Client: My target is a DUF3846 domain-containing protein from Subtercola, possibly just one domain of it: MTRITGILIDAYGVLSTVSIDGTTSNTRLSGMYEHIECSTVDVIGLEDGIDVWVDDEGLYMQEPNPTLTGMLRLTRPFQTHLSGAGLFLTTDDEGETLPLTPEQIATVIGWWQVASGVPAPTAA

My starting design is a 66-residue minibinder: MMTEEQRRALDDRKEIVAGLDPEDIIEALVSKATKYNRKVKSGEYSPLEAFRKLREALLEYAEENA

Co-folded model of the target and the binder:
Amino acid sequence: MTRITGILIDAYGVLSTVSIDGTTSNTRLSGMYEHIECSTVDVIGLEDGIDVWVDDEGLYMQEPNPTLTGMLRLTRPFQTHLSGAGLFLTTDDEGETLPLTPEQIATVIGWWQVASGVPAPTAA
Amino acid sequence: MMTEEQRRALDDRKEIVAGLDPEDIIEALVSKATKYNRKVKSGEYSPLEAFRKLREALLEYAEENA
């Protein structure tokens, strides 16, 4: 079993650790659907090799996520918003999904803290 | 400019960090982020300095738990 550890920013902007089963593409996608709470995913490339996975239909089916939107806007110009939860992961040079490295973890937490504008909550 | 010796020392510290449990790293860094965000709001830190402090906190965590 291959476990892939990532960071989830839920629809309320609360940060948590998630672990998904990356043994196959099907188990990986099922894990993404479960944590993001969607049935179709899209991926957005950010800085430092970090990707965020989101509900591909989120603009139609989900409420705006101002924390997640603010995190993306720290890394690039972005005129629309993100909706629903976002799952932060990385990929290798061949496109395989990988767990975040410790340095990428620090980067994502930094984005989250700045974008929230308030002290980071511990567990929700 | 970083010397080759300084670069090797940094690479060694990164390898120690890679061996640690990611969930424990996240818990430790979220605690630090709360402290640094307070300093950003007071004006003591810029947002960039808060990012730098989080990276330093990761390395300090690794040294304490290696």

Where does it sit?

Consultant: Mainly against the target helix running from Pro102 to Val114, with further contacts at Thr5, Ile7, Thr17 and Gly117. All three binder helices contribute. The structures and binding changes we discuss are computational predictions, not measurements. We compare each variant with the baseline, the best design so far.

Client: Binder Phe51 rests on target Gly110, Trp111 and Val114, and binder Leu58 on target Pro102 and Glu103. Are Phe51Met and Leu58Tyr together a help, a hindrance or neither?

Consultant: A predicted hindrance. The variant has no reliable placement on the target, so neither substitution can be singled out.

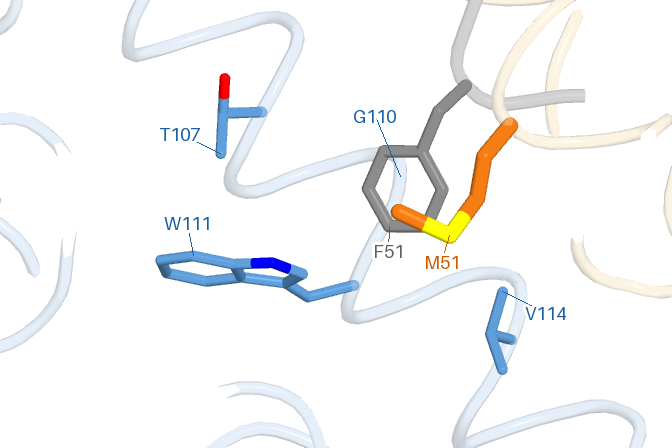
Phe51Met near target Gly110, Trp111 and Val114, with the old side chain gray, the new one orange and target residues blue. Throughout, dashed lines are the polar contacts of just the one model drawn; the text follows the consensus of the predictions, so the two can differ.

Client: Binder Ile25 and Leu58 both touch target Pro102. Would Ile25Tyr with Leu58Arg bind better or worse than the baseline?

Consultant: Worse, by prediction, and the binding arrangement is uncertain. Larger, more polar side chains may fit poorly around the proline ring.

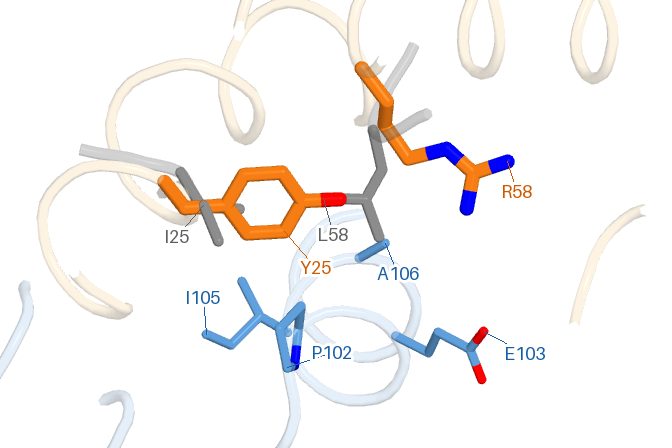
Ile25Tyr and Leu58Arg overlaid on the baseline pose, near target Pro102 and Glu103.

Client: Consider Leu29Phe, Val30Ala and Ala33Val in the binder's second helix. The originals meet target Ala106 and Ile109, Ile109 and Trp112, and Gln113, respectively. Does this raise, lower or preserve binding?

Consultant: It lowers predicted binding, with no trustworthy pose. All three remain nonpolar, so I suspect shape matters along this face.

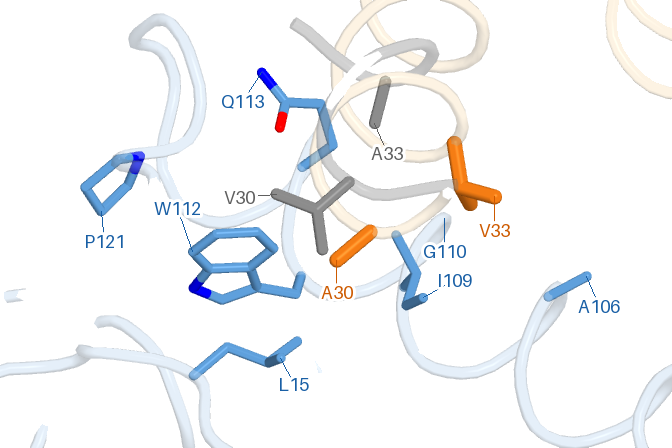
Val30Ala and Ala33Val overlaid on the baseline pose, near target Ile109, Trp112 and Gln113.

Client: Binder Thr34 only grazes target Gln113. Is Thr34Trp likely to strengthen binding?

Consultant: No, it is predicted to be neutral. The tryptophan reaches target Val118 and Ala120, and binder Leu54 picks up target Ala106. Contact at the site's edge may simply add little. We keep the starting design.

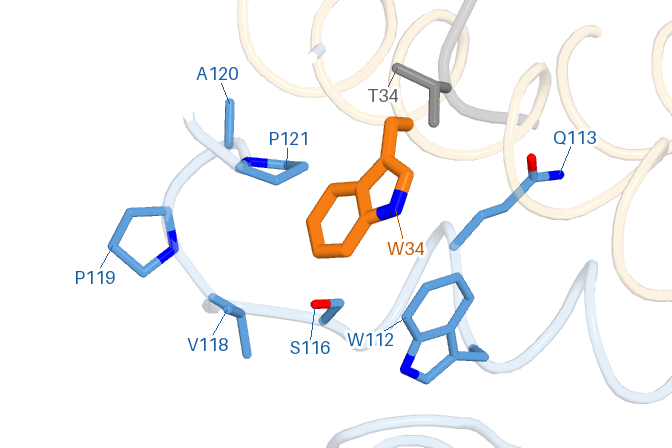
Thr34Trp beside target Gln113, Val118 and Ala120.

Client: Next, Leu29Ile, Phe51Val and Leu54Arg. Binder Leu29 and Leu54 share target Ile109, while binder Phe51 covers target Gly110, Trp111 and Val114. Is binding increased, decreased or unchanged?

Consultant: Decreased, in the prediction. Without a dependable pose, I cannot apportion the loss among the three.

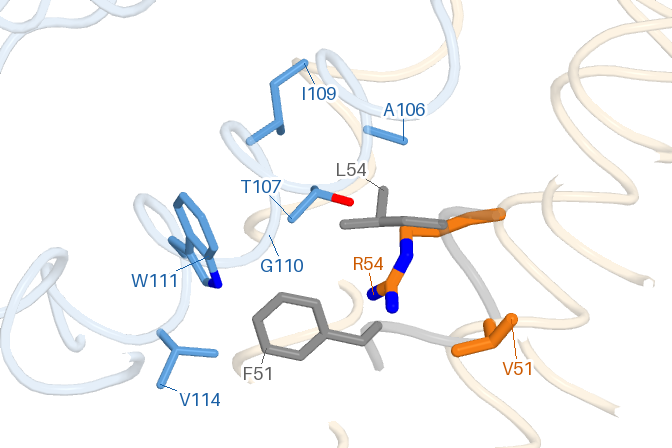
Phe51Val and Leu54Arg overlaid on the baseline pose, near target Ile109, Gly110 and Val114.

Client: Binder Lys14 forms a salt bridge with target Glu103, and binder Leu29 lies against target Ala106 and Ile109. A variant with Lys14Phe and Leu29Phe binds about as well as the baseline: true or false?

Consultant: False; it is expected to bind worse, and its placement is unclear. Phenylalanine cannot form that salt bridge, and a ring at 29 may crowd the target helix. Either could be responsible.

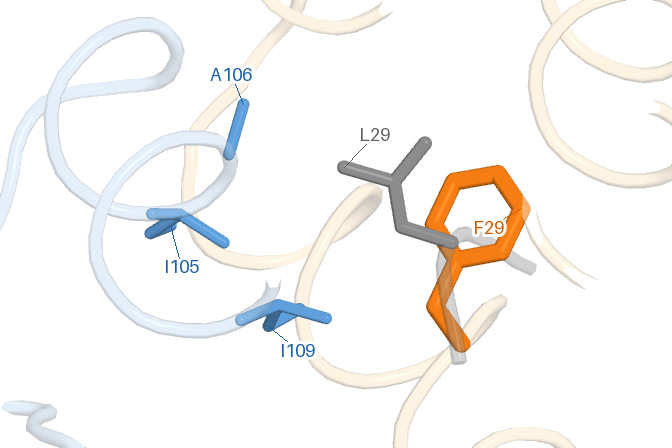
Leu29Phe beside target Ile105, Ala106 and Ile109.

Client: What is your verdict on Lys14Tyr, Asn37Ser and Leu54Ser? The originals contact target Glu103, Gln113 and Ile109, respectively.

Consultant: A hindrance, the model says, with no convincing pose. Losing the positive charge and shortening the other side chains plausibly removes both attraction and packing.

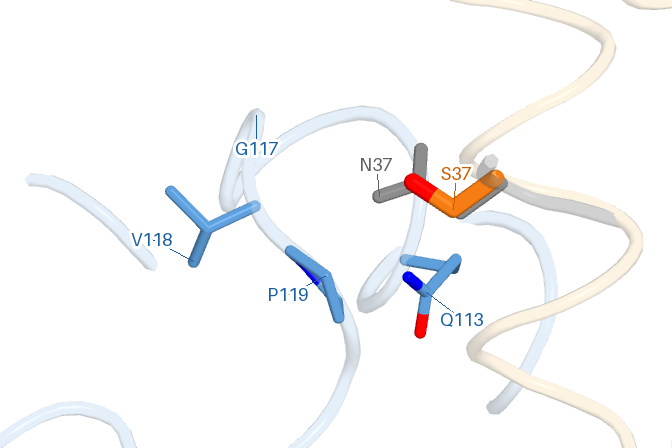
Asn37Ser overlaid on the baseline pose, near target Gln113 and Gly117.

Client: Binder Val17 and Leu58 meet target Pro102, and binder Phe51 sits over target Gly110. Would Val17Ala, Phe51His and Leu58Ile together bind better or worse?

Consultant: Worse, as modelled, without a settled position. Histidine may be too polar for its surroundings, but this variant cannot isolate it.

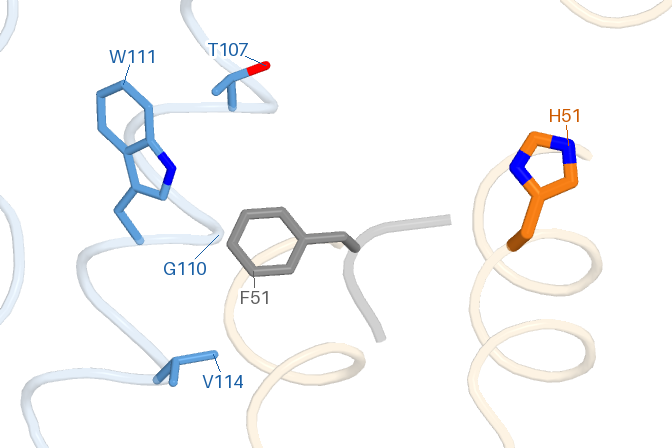
Phe51His overlaid on the baseline pose, near target Gly110, Trp111 and Val114.

Client: Consider Leu54Arg alone, replacing the leucine against target Ile109. Does it raise, lower or preserve binding?

Consultant: It lowers computed binding and leaves the pose in doubt. A charged group probably suits this nonpolar patch badly. That could account for the earlier loss with Leu29Ile and Phe51Val, without implicating either.

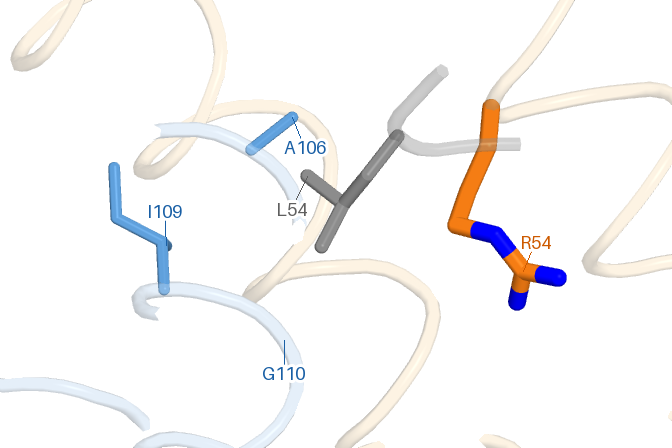
Leu54Arg overlaid on the baseline pose, near target Ala106, Ile109 and Gly110.

Client: Binder Leu29 contacts target Ala106 and Ile109, and binder Asn37 contacts target Gln113. Is Leu29Ala with Asn37Arg likely to strengthen binding?

Consultant: No, the prediction is weaker binding, with no clear docking arrangement. Alanine may leave a gap, or arginine may be too long. The starting design is still the baseline.

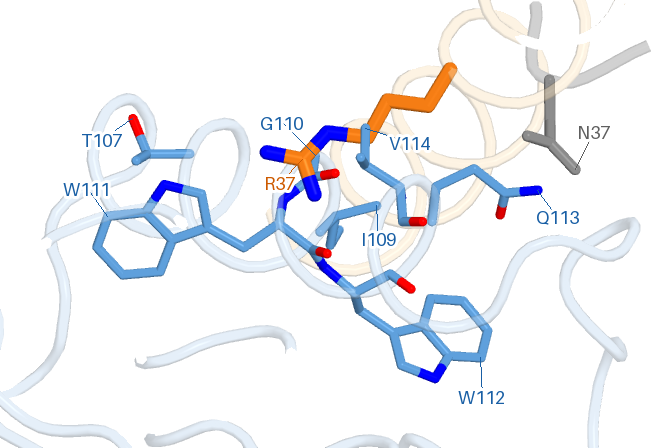
Asn37Arg overlaid on the baseline pose, near target Trp112, Gln113 and Val114.

Client: Binder Val17 touches target Pro102, and binder Lys41 hydrogen-bonds to the backbone of target Gly117. How would you classify binding with Val17Ala and Lys41Glu?

Consultant: Increased, according to the model, so this becomes the baseline. Binder Ala17 still reaches target Pro102, while binder Glu41 loses the hydrogen bond and only brushes target Gly117. Those contacts do not explain the gain, and neither substitution can claim it alone.

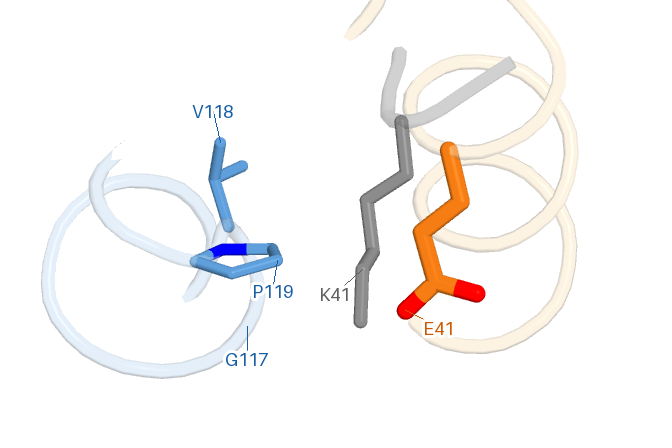
Lys41Glu beside target Gly117, Val118 and Pro119.

Client: Binder Ala18 skims target Pro102, and binder Pro22 rests on target Thr5. Ala18Leu with Pro22Leu leaves binding about equal: true or false?

Consultant: False; predicted binding is far worse, with no credible pose. Leucine at 18 may be too bulky. Proline also suits the beginning of a helix, so replacing it could disturb the binder's second helix.

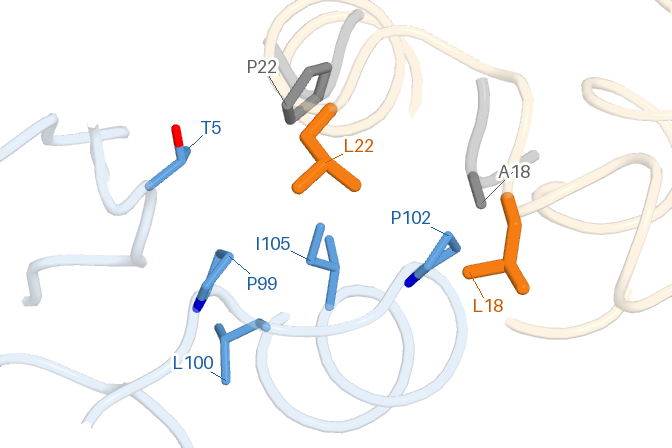
Ala18Leu and Pro22Leu near target Thr5, Pro102 and Ile105.

Client: Binder Val40 leans on target Val118, while binder Pro47 makes no lasting contact. Do Val40Ala and Pro47Ala help, hinder or do neither?

Consultant: They hinder predicted binding. Binder Ala40 loses steady contact, and Ala47 merely grazes target Val114. The backbone of binder Ala50 gains a hydrogen bond to target Gln113, apparently too little to offset the lost packing or proline rigidity.

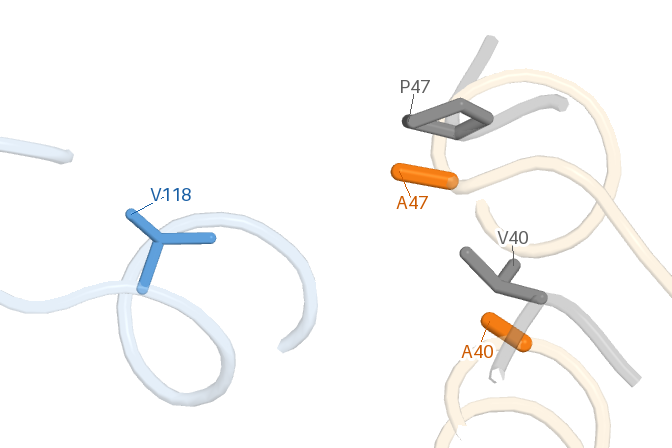
Val40Ala and Pro47Ala with target Val118.

Client: Binder Arg13 has no consistent contact, Lys14 pairs with target Glu103, and Tyr36 lightly touches target Gln113. Would Arg13Met, Lys14Arg and Tyr36Leu together bind better or worse?

Consultant: Better, by prediction, and all three carry forward. The pose shifts. Binder Met13 meets target Ala106, and binder Arg14 bridges to target Asp48 while still touching Glu103. Binder Leu36 remains marginal.

Binder Met2 and Leu10 gain target Leu74 and Thr107, and binder Arg7 forms a salt bridge with target Glu47. Binder Pro22, Ile26 and Val30 lose target Thr5, Ile109 and Trp112, respectively. The benefit may come from the first helix engaging the acidic patch, though no substitution is isolated.

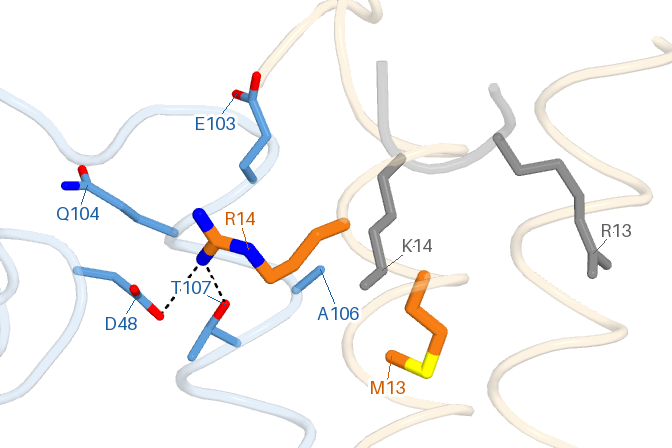
Arg13Met and Lys14Arg near target Asp48, Glu103 and Ala106, with the previous binder overlaid on the variant's pose.

Client: Consider Ala18Gly and Leu29Val. Binder Ala18 now contacts target Glu103, and binder Leu29 target Ile109. Is binding raised, lowered or preserved?

Consultant: Lowered, in the model. Binder Gly18 hardly reaches target Glu103, though Val29 keeps target Ile109. Binder Met13 and Ile26 lose target Ala106 and Ile7. Smaller side chains probably loosen the fit, and glycine may destabilize the helix.

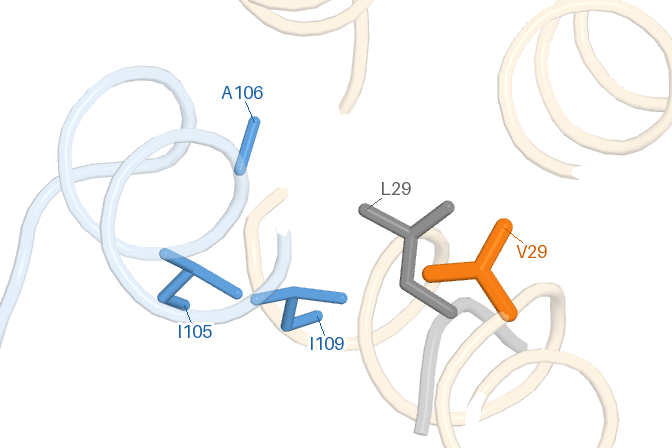
Leu29Val beside target Ile105, Ala106 and Ile109.

Client: Binder Phe51 now lies against target Gly110 and Val114. Is Phe51Val alone likely to strengthen binding?

Consultant: Yes, that is the prediction, and it joins the baseline. Valine keeps target Val114, while binder Leu10 moves from target Thr107 to Gly110. Binder Pro22 and Ile25 gain target Ile105 and Ala106, and binder Met13 and Ala17 lose target Ala106 and Pro102.

Removing the ring may let the helices settle differently. The earlier variant containing Phe51Val had another baseline and included Leu54Arg, which could have masked any benefit.

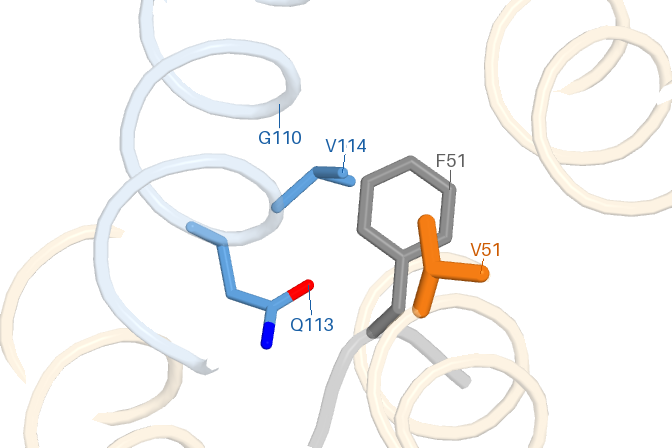
Phe51Val beside target Gly110, Gln113 and Val114.

Client: Binder Ile25 touches target Pro102, Ile105 and Ala106. With Ile25Leu, is binding increased, decreased or unchanged?

Consultant: Essentially unchanged, as computed, so isoleucine stays. Leucine keeps target Pro102 and Ile105. Binder Met2 and Gln6 gain target Val114, and binder Leu10 gains target Trp111, while binder Pro22, Val30 and Ala33 lose target Ile105, Ile109 and Gln113. The trades seem to cancel.

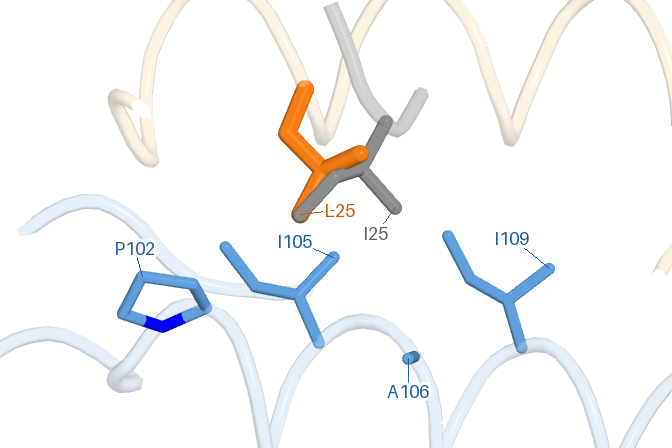
Ile25Leu beside target Pro102, Ile105 and Ala106.

Client: Binder Leu29 sits against target Ile109, and binder Leu36 just brushes target Gln113. Leu29Lys with Leu36Lys binds about as well as the baseline: true or false?

Consultant: False; it is predicted to bind far worse and has no reliable pose. Burying a charge against target Ile109 is my main suspect, although Leu36Lys may contribute.

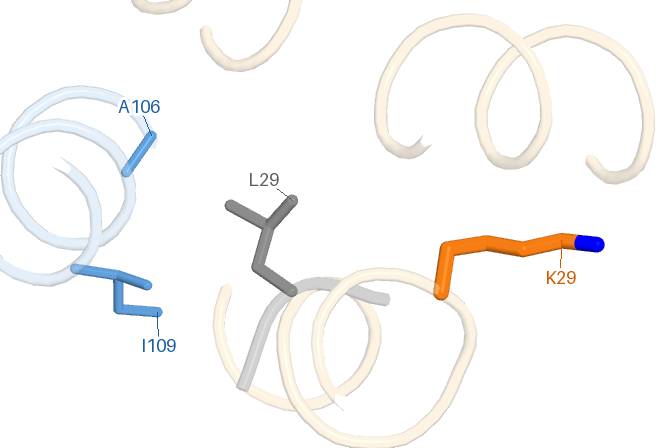
Leu29Lys overlaid on the baseline pose, near target Ala106 and Ile109.

Client: Which design is best overall?

Consultant: The one carrying Arg13Met, Lys14Arg, Val17Ala, Tyr36Leu, Lys41Glu and Phe51Val. It is predicted to bind far better than the start, and its modelled interface is well defined: MMTEEQRRALDDMREIAAGLDPEDIIEALVSKATKLNRKVESGEYSPLEAVRKLREALLEYAEENA

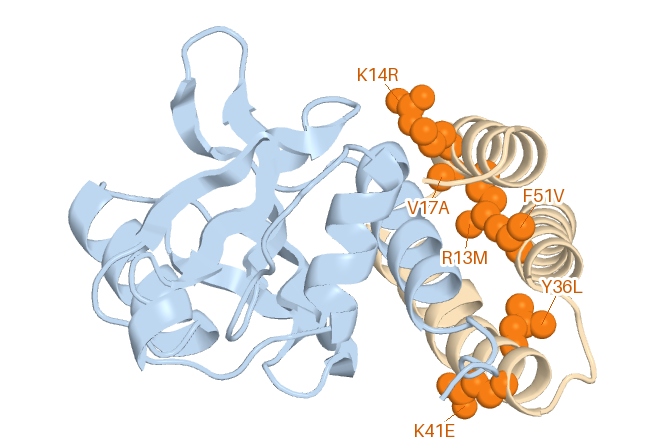
The final complex, with the target pale blue, the binder pale orange and side chains that differ from the start as orange spheres.

Client: What does this target want from a binder?

Consultant: The predictions favor a close-fitting nonpolar face along the target helix. Binder Pro22 and Ile25 cover target Pro102 and Ile105, binder Leu29 and Val30 meet target Ile109, and binder Ala33 lies against target Trp112 and Gln113. Leucine serves about as well as isoleucine at 25. At 51, compact valine is favored over phenylalanine in the shifted pose, with binder Leu10 covering target Gly110.

Around that face, the favored design pairs positive with negative, placing binder Arg7 and Arg14 against target Glu47 and Asp48. Binder Asn37 hydrogen-bonds to target Gln113 and the Gly117 backbone, while binder Val40 and Pro47 rest against the target loop at Pro119.

The predictions argue against arginine at binder position 54, and extra bulk at 34 brings no gain. They also favor keeping Ala18, Pro22, Leu29 and Val40, and especially keeping charge away from 29, though that evidence comes only from combined substitutions.